# Mutating a minibinder against a Flavonifractor plautii glutaredoxin

The site on this glutaredoxin from Flavonifractor plautii posed a problem of mixed chemistry. Along one target helix, greasy methionine, valine and isoleucine side chains lay among arginine, serine and threonine, with loops nearby. A binder had to cover the nonpolar surface without leaving polar groups buried and unpaired.

Target sequence: MAIKVYGSNICPGTMRFVSILTAHGIMPQFINVTGSIDHLKEFITFRDTSPLYDGMRGSGAIGFPLVQLEDGTYTRDVNTVLAGLGIDEKMEFSK

Starting binder, 92 residues: DNLEKYRNFRFIFDLKKIKKKSKAFKSLLFPFRQLSEAHEATIRRKPDDILIVNLRISESFIEEEDEDDDESFIYFFIDLLRKRFGVEVSEQ

A model of the two together, with the target as the first chain:
């Protein structure tokens, strides 16, 4: 079971999520959006139309990390992902 | 002042004490490699299986964390390495 994580290694929230996963022995497929133009285009194309980014487009917020589950479903709810993997750590989000 | 400020962290891995083949240790090397690619890093291998990594991390990366939270990512990560693998970490 491999999940994809779209984010950036210069994004602290991305790095925290990836670090929690790997500390629990789960190795995601990390799509470093700032390391590849093709990955950047892929992310932007998704972000332009996805309901997951409603209310965020035009605000300057990026919306990392984005998770694609093995079944192809996308989510930004990293704590639900962690719980579904049996990990009882949680990430705090800014208010 | 628009000058970028940096913090410097030194990580000392005593590989004799760390189970190098363990899945848990190998898995933590991945995020560590990501930090090294994103920031200025120097890596030195010393005698007796000692690995020293110096990371120069921008304050903007550290301070981008939510001010209402307990700690920034770097301190979360430092604590993880200390507690699980006994890594020595100091700020230069």
């Amino acid at each position: 079971m491999a999940i994809k994580v779209y984010g950036s290694n210069i994004c602290p929230g991305t790095m925290r999520f990836v670090s929690i996963l790997t500390a629990h022995g789960i190795m995601p497929q990390f799509i470093n959006v700032t390391g590849s133009i093709d990955h950047l285009k892929e992310f932007i194309t998704f972000r332009d139309t996805s309901p997951l980014y409603d209310g965020m487009r035009g605000s300057g917020a990026i919306g990392f990390p984005l998770v694609q589950l093995e079944d192809g479903t996308y989510t930004r709810d990293v704590n639900t992902v962690l719980a579904g993997l049996g990990i009882d750590e949680k990430m705090e989000f800014s208010k | 002042d628009n000058l970028e400020k940096y913090r410097n962290f030194r990580f000392i891995f005593d590989l004799k004490k760390i189970k190098k083949k363990s899945k848990a240790f190998k898995s933590l090397l991945f995020p560590f490699r990501q930090l090294s690619e994103a920031h200025e890093a120097t890596i030195r291998r010393k005698p007796d299986d000692i690995l020293i990594v110096n990371l120069r991390i921008s304050e903007s990366f550290i301070e981008e964390e939510d001010e209402d939270d307990d700690e920034s990512f770097i301190y979360f990560f430092i604590d993880l390495l200390r507690k699980r693998f006994g890594v020595e970490v100091s700020e230069q």

All structures and binding effects here were computed by a structure prediction model, so they are plausible guesses rather than measurements.

In the starting model, binder helix 2 laid F30, P31, Q34 and L35 across the target surface around M15, V18 and T22. Binder helix 4 set F73, F76 and L80 along target M15, R16, I20 and A23, while F61 of binder helix 3 covered target I10 and P12.

## Q34S

Q34S, in helix 2, was a large predicted loss. The glutamine had hydrogen-bonded to target N9 and rested against target M15 and F30. Serine was probably too short to span them, although the mutant could not be placed reliably on the target.

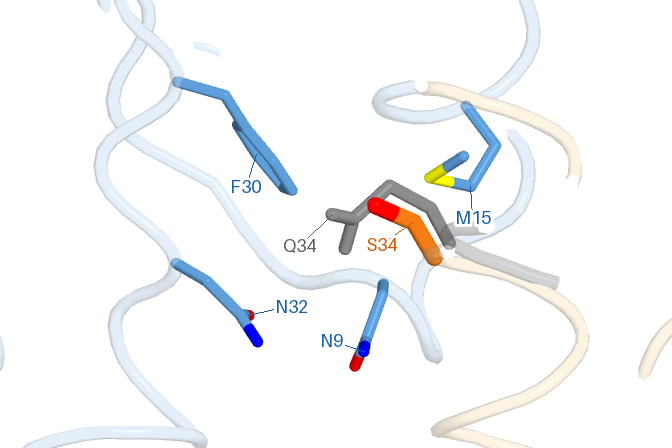
Q34S near target N9, M15 and F30, with the old side chain gray, the new one orange and target residues blue. Only one of the repeated predictions is pictured each time, with dashes for its possible hydrogen bonds; the text follows the consensus of the predictions, so the two can differ.

## S27H and P31Q

S27H with P31Q came out far behind the start in the prediction. Both small helix 2 residues had fitted against target T22, and the proline also met target S19. Larger side chains may have crowded this close approach, but there was no dependable pose, and neither mutation could be singled out.

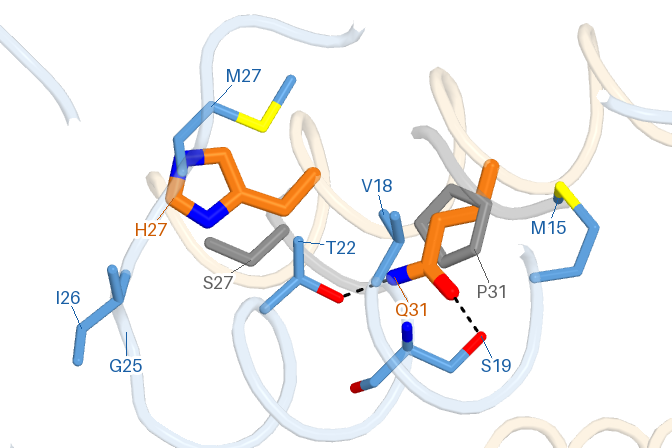
S27H and P31Q near target S19, T22 and M27.

## F61V

F61V was computed to be strongly unfavorable. The phenylalanine had covered target I10 and P12, a nonpolar patch suited to a broad ring. Valine presumably lacked the reach, though the mutant's binding position was uncertain.

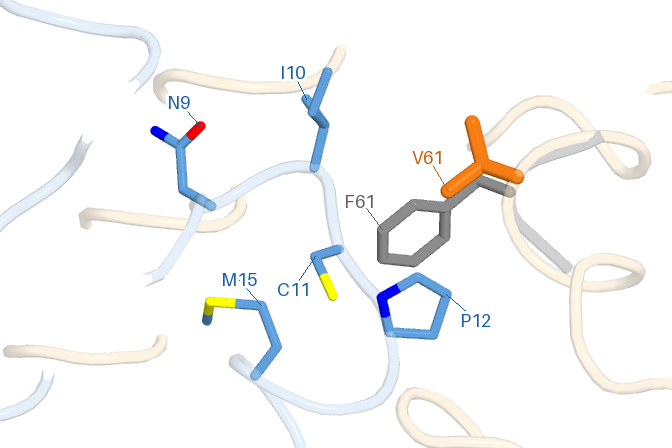
F61V near target I10, P12 and M15.

## D69E and F77L

D69E with F77L left the prediction about level and was not kept. Binder loop residue 69 went from grazing target F93 to lying against S94, while either side chain at 77 only brushed target S19. Binder R84 gained a hydrogen bond to target H24 as Q34 lost its bond to target N9, perhaps an even trade.

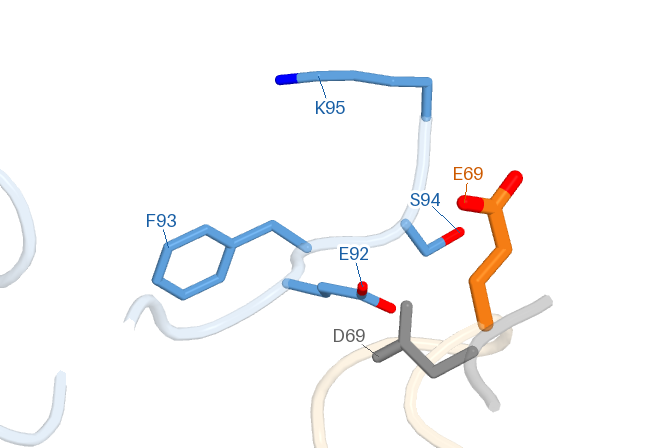
D69E near target F93 and S94.

## F73L

F73L, in helix 4, was expected to hurt. Leucine still met target M15 and R16, but binder L35 lost contact with that methionine. The larger, flat ring probably filled the space along these flexible side chains better.

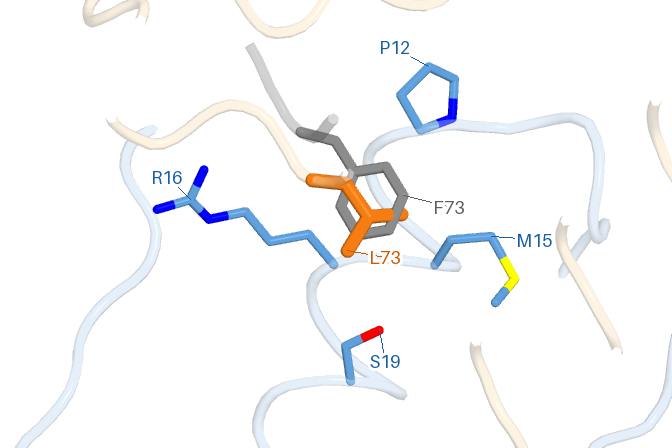
F73L near target M15 and R16.

## D68Y

D68Y was a large predicted gain and became the running best. This binder loop aspartate had made no consistent contact, whereas tyrosine reached target G13, V78, M91 and F93, plausibly burying nonpolar surface that a carboxylate suited poorly. The pose also shifted: binder E37 replaced the Q34 side chain in hydrogen bonding to target N9, and binder D66 met target P12.

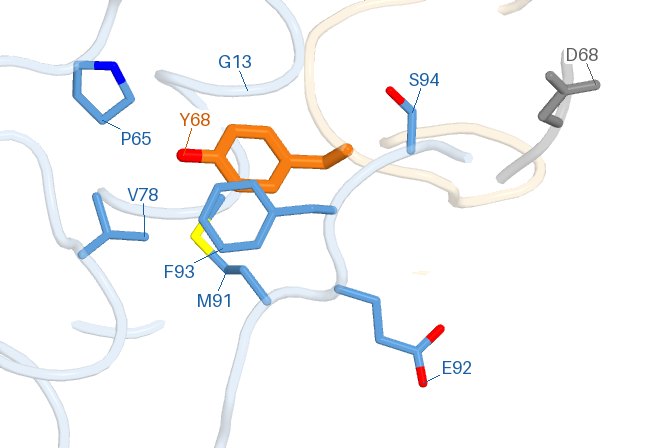
D68Y near target G13, V78, M91 and F93, with the old binder laid onto the new pose.

## F61Y and S72G

F61Y with S72G fell far behind the running best in the prediction. Tyrosine kept the contacts with target I10 and P12, and residue 72 still only skimmed target R16, but binder S27 and E37 lost hydrogen bonds to target T22 and N9. Either the added hydroxyl or a looser loop could have unsettled the fit.

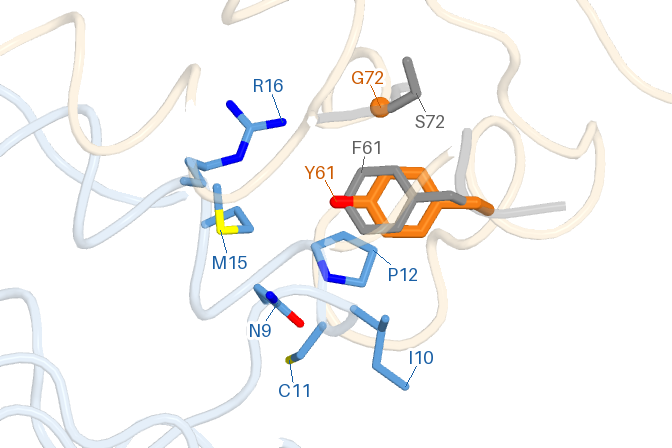
F61Y and S72G near target I10, P12 and R16.

## S27A and E67D

S27A with E67D was computed to be highly unfavorable. Alanine lacked the hydroxyl that had bonded to the backbone of target T22. Binder loop residue 67 exchanged its hydrogen bonds with target S94 for contact with F93. Either lost anchor might have accounted for the result.

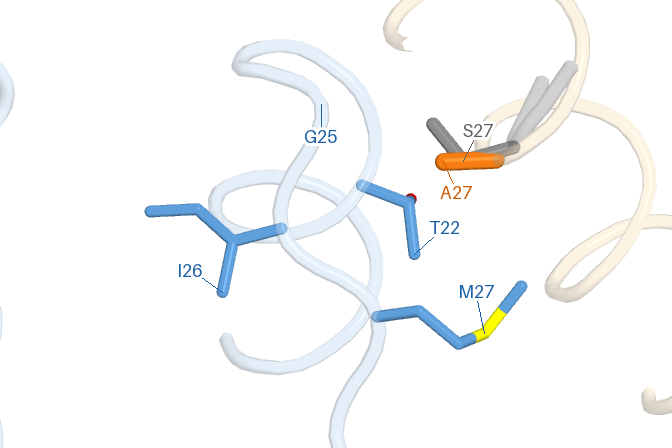
S27A near target T22, G25 and M27.

## Y75D and R84K

Y75D with R84K came out ahead in the prediction, and both helix 4 mutations joined D68Y in the running best. Residue 75 made no lasting target contact in either form. Lysine at 84 kept a hydrogen bond to target H24 and leaned on target A23 instead of bonding to its backbone. Binder Q34 also regained its bond to target N9, and F61 reached target M15. The gain could not be assigned to either mutation alone.

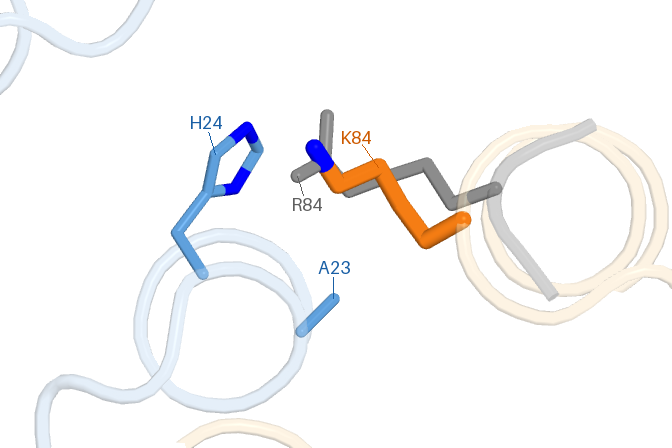
R84K near target A23 and H24.

## F25E

F25E made little predicted difference and was left out. Neither side chain at this helix 2 position engaged the target steadily, which probably explained why so drastic a chemical change was tolerated.

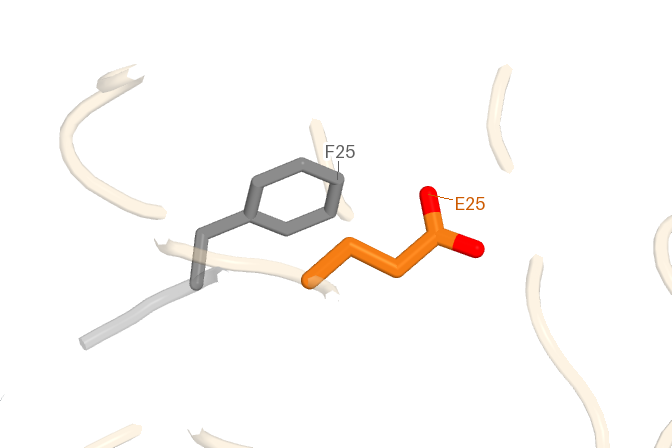
F25E, with no target residue close enough to draw.

## K23N and E67D

K23N with E67D brought a large predicted loss. Binder residue 23 gave up only a glancing contact with target G25, and D67 kept the backbone bond to target S94, so the contacts explained little. E67D had now appeared in two poor mutants, making it suspect without isolating it.

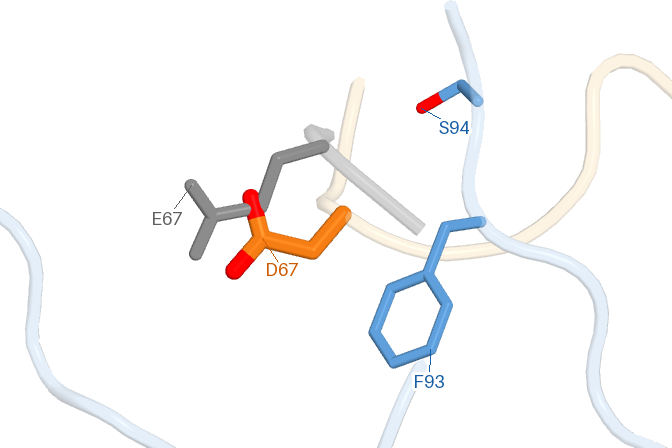
E67D near target F93 and S94.

## A24H

A24H, in helix 2, was computed to be unfavorable. Alanine had only grazed target T22, A23 and G25, while the new histidine pressed against target H24 and G25. Binder Q34 lost its bond to target N9, so the added bulk may have nudged the helix.

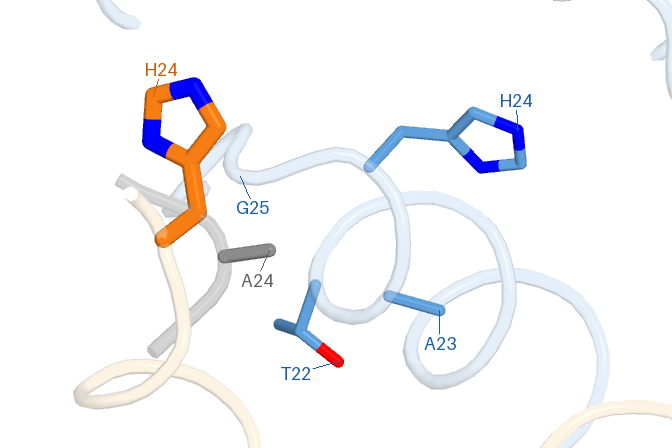
Binder A24H near target T22, A23, H24 and G25.

## Y68N

Y68N came out behind in the prediction. Asparagine still touched target F93, as tyrosine did in the running best, but a small polar amide was probably a poorer partner for that aromatic ring. Binder S27 also lost contact with target M27.

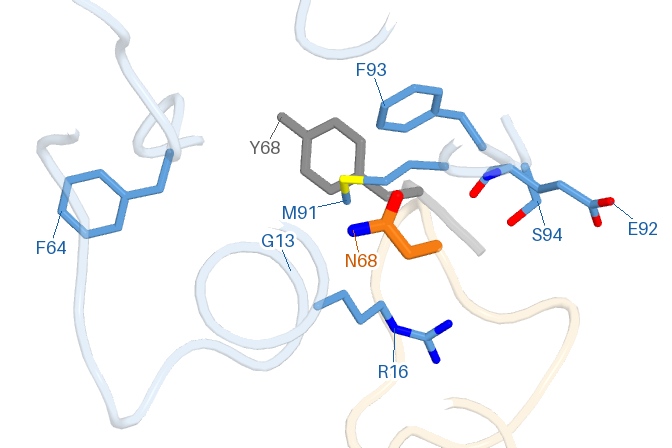
Y68N near target G13, M91 and F93.

## S27A and P31F

S27A with P31F was a predicted loss. Where proline had met target S19, phenylalanine spread over M15, V18, S19 and T22. However, binder F30 lost its contacts with target V18 and F30, and alanine dropped the bond to target T22. The new ring may have displaced a useful neighbor, although its effect was not isolated.

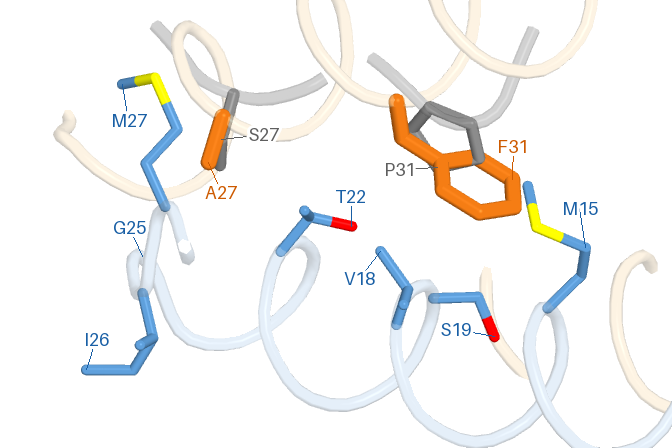
S27A and P31F near target M15, V18, S19 and T22.

## S27A and D69G

S27A with D69G was computed to be roughly neutral and was not carried forward. The bond to target T22 vanished again, but binder G69 formed a backbone bond with target E92, and Y68 gained one to target R16. Either the serine was dispensable or the new loop bonds made up for it.

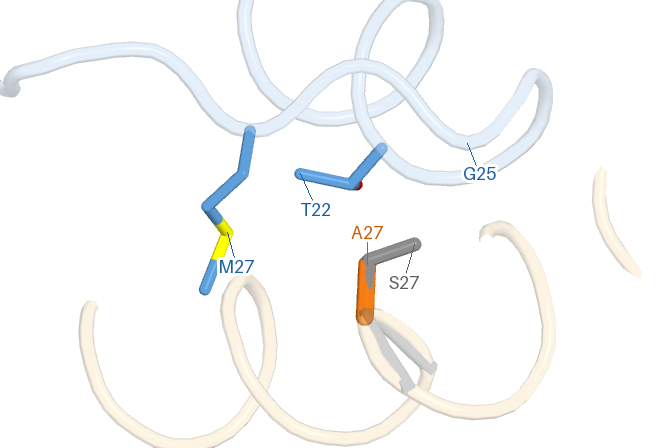
S27A near target T22, G25 and M27.

## E64M and L81Y

E64M with L81Y came out about even in the prediction, and the running best stood. Methionine lay against target P12 as glutamate had, suggesting that this contact did not need a charge. Binder residue 81 had no regular target partner before or after.

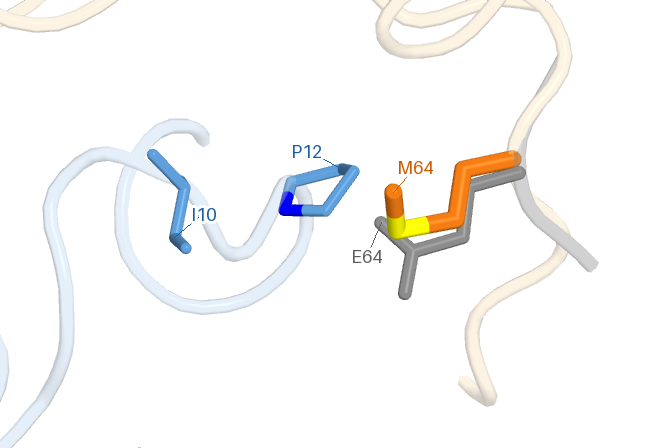
E64M near target I10 and P12.

## L35V

L35V was expected to hurt badly. Valine still touched target M15, but binder S27 and E37 lost their hydrogen bonds to target T22 and N9. Being shorter, beta-branched and less suited to a helix, valine may have changed how helix 2 sat.

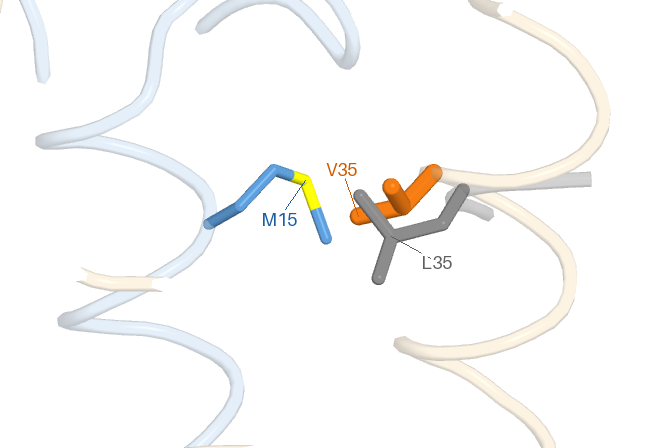
L35V beside target M15.

## F73D

F73D was a heavy predicted loss. The ring had lain against target M15 and R16, and the mutant gave no trustworthy pose. Any attraction between aspartate and the arginine apparently could not replace that nonpolar cover.

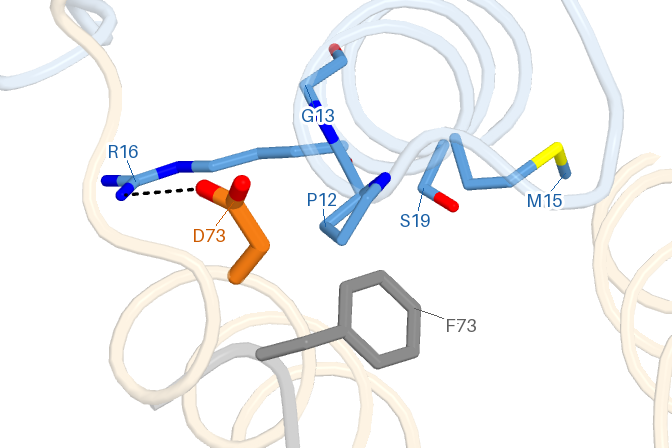
F73D near target P12, M15 and R16.

## E67L

E67L was computed to be strongly unfavorable. The glutamate's backbone had hydrogen-bonded to that of target S94, whereas leucine only brushed target F93 and S94. The glutamate side chain may have mattered indirectly, by favoring a loop shape that allowed the bond.

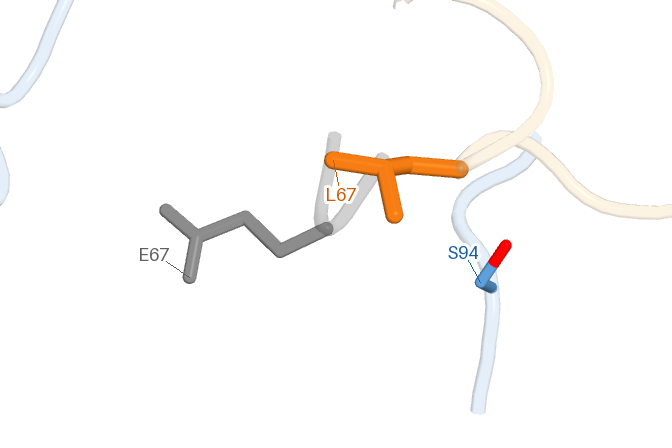
E67L near target S94, with the old binder laid onto the new pose.

## D68Y, Y75D and R84K together

The best design overall carried D68Y, Y75D and R84K. It came out far ahead of the start in the prediction, with a confidently modelled interface.

Final binder: DNLEKYRNFRFIFDLKKIKKKSKAFKSLLFPFRQLSEAHEATIRRKPDDILIVNLRISESFIEEEDEYDDESFIDFFIDLLRKKFGVEVSEQ

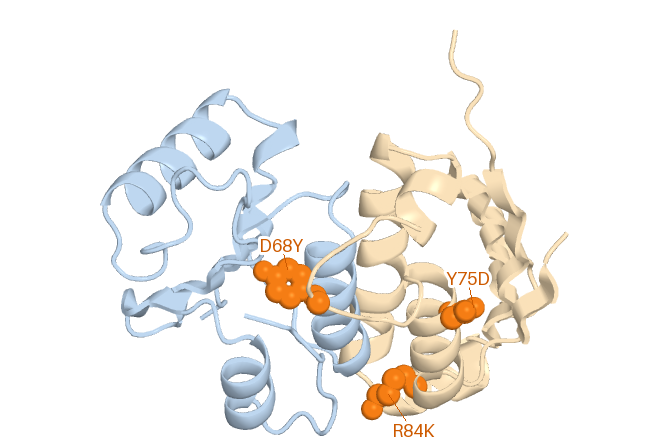
The final complex, with the target pale blue, the binder pale orange and the side chains from D68Y, Y75D and R84K as orange spheres.

## What this target wanted from a binder

The predictions favored generous nonpolar cover around target I10, P12 and M15, supplied by binder F61, F73 and L35, with a long polar Q34 reaching target N9. Shrinking any of these four was a predicted loss. Binder F30, F76 and L80 extended the cover but were never varied.

In the binder loop, the predictions favored an aromatic residue at 68 facing target F93, the only gain traced to a single mutation, and glutamate at 67 beside target S94. Lysine at 84, against target A23 and H24, was favored in combination with D75. Binder positions 25, 64, 69, 77 and 81 tolerated the changes tried, mostly in pairs.

The predictions argued against a negative charge at binder position 73 and against bulk at 24, 27 and 31, though the last two were changed only in double mutants. Where helix 2 passed close to target T22 and G25, small side chains were favored even when larger ones touched more of the target.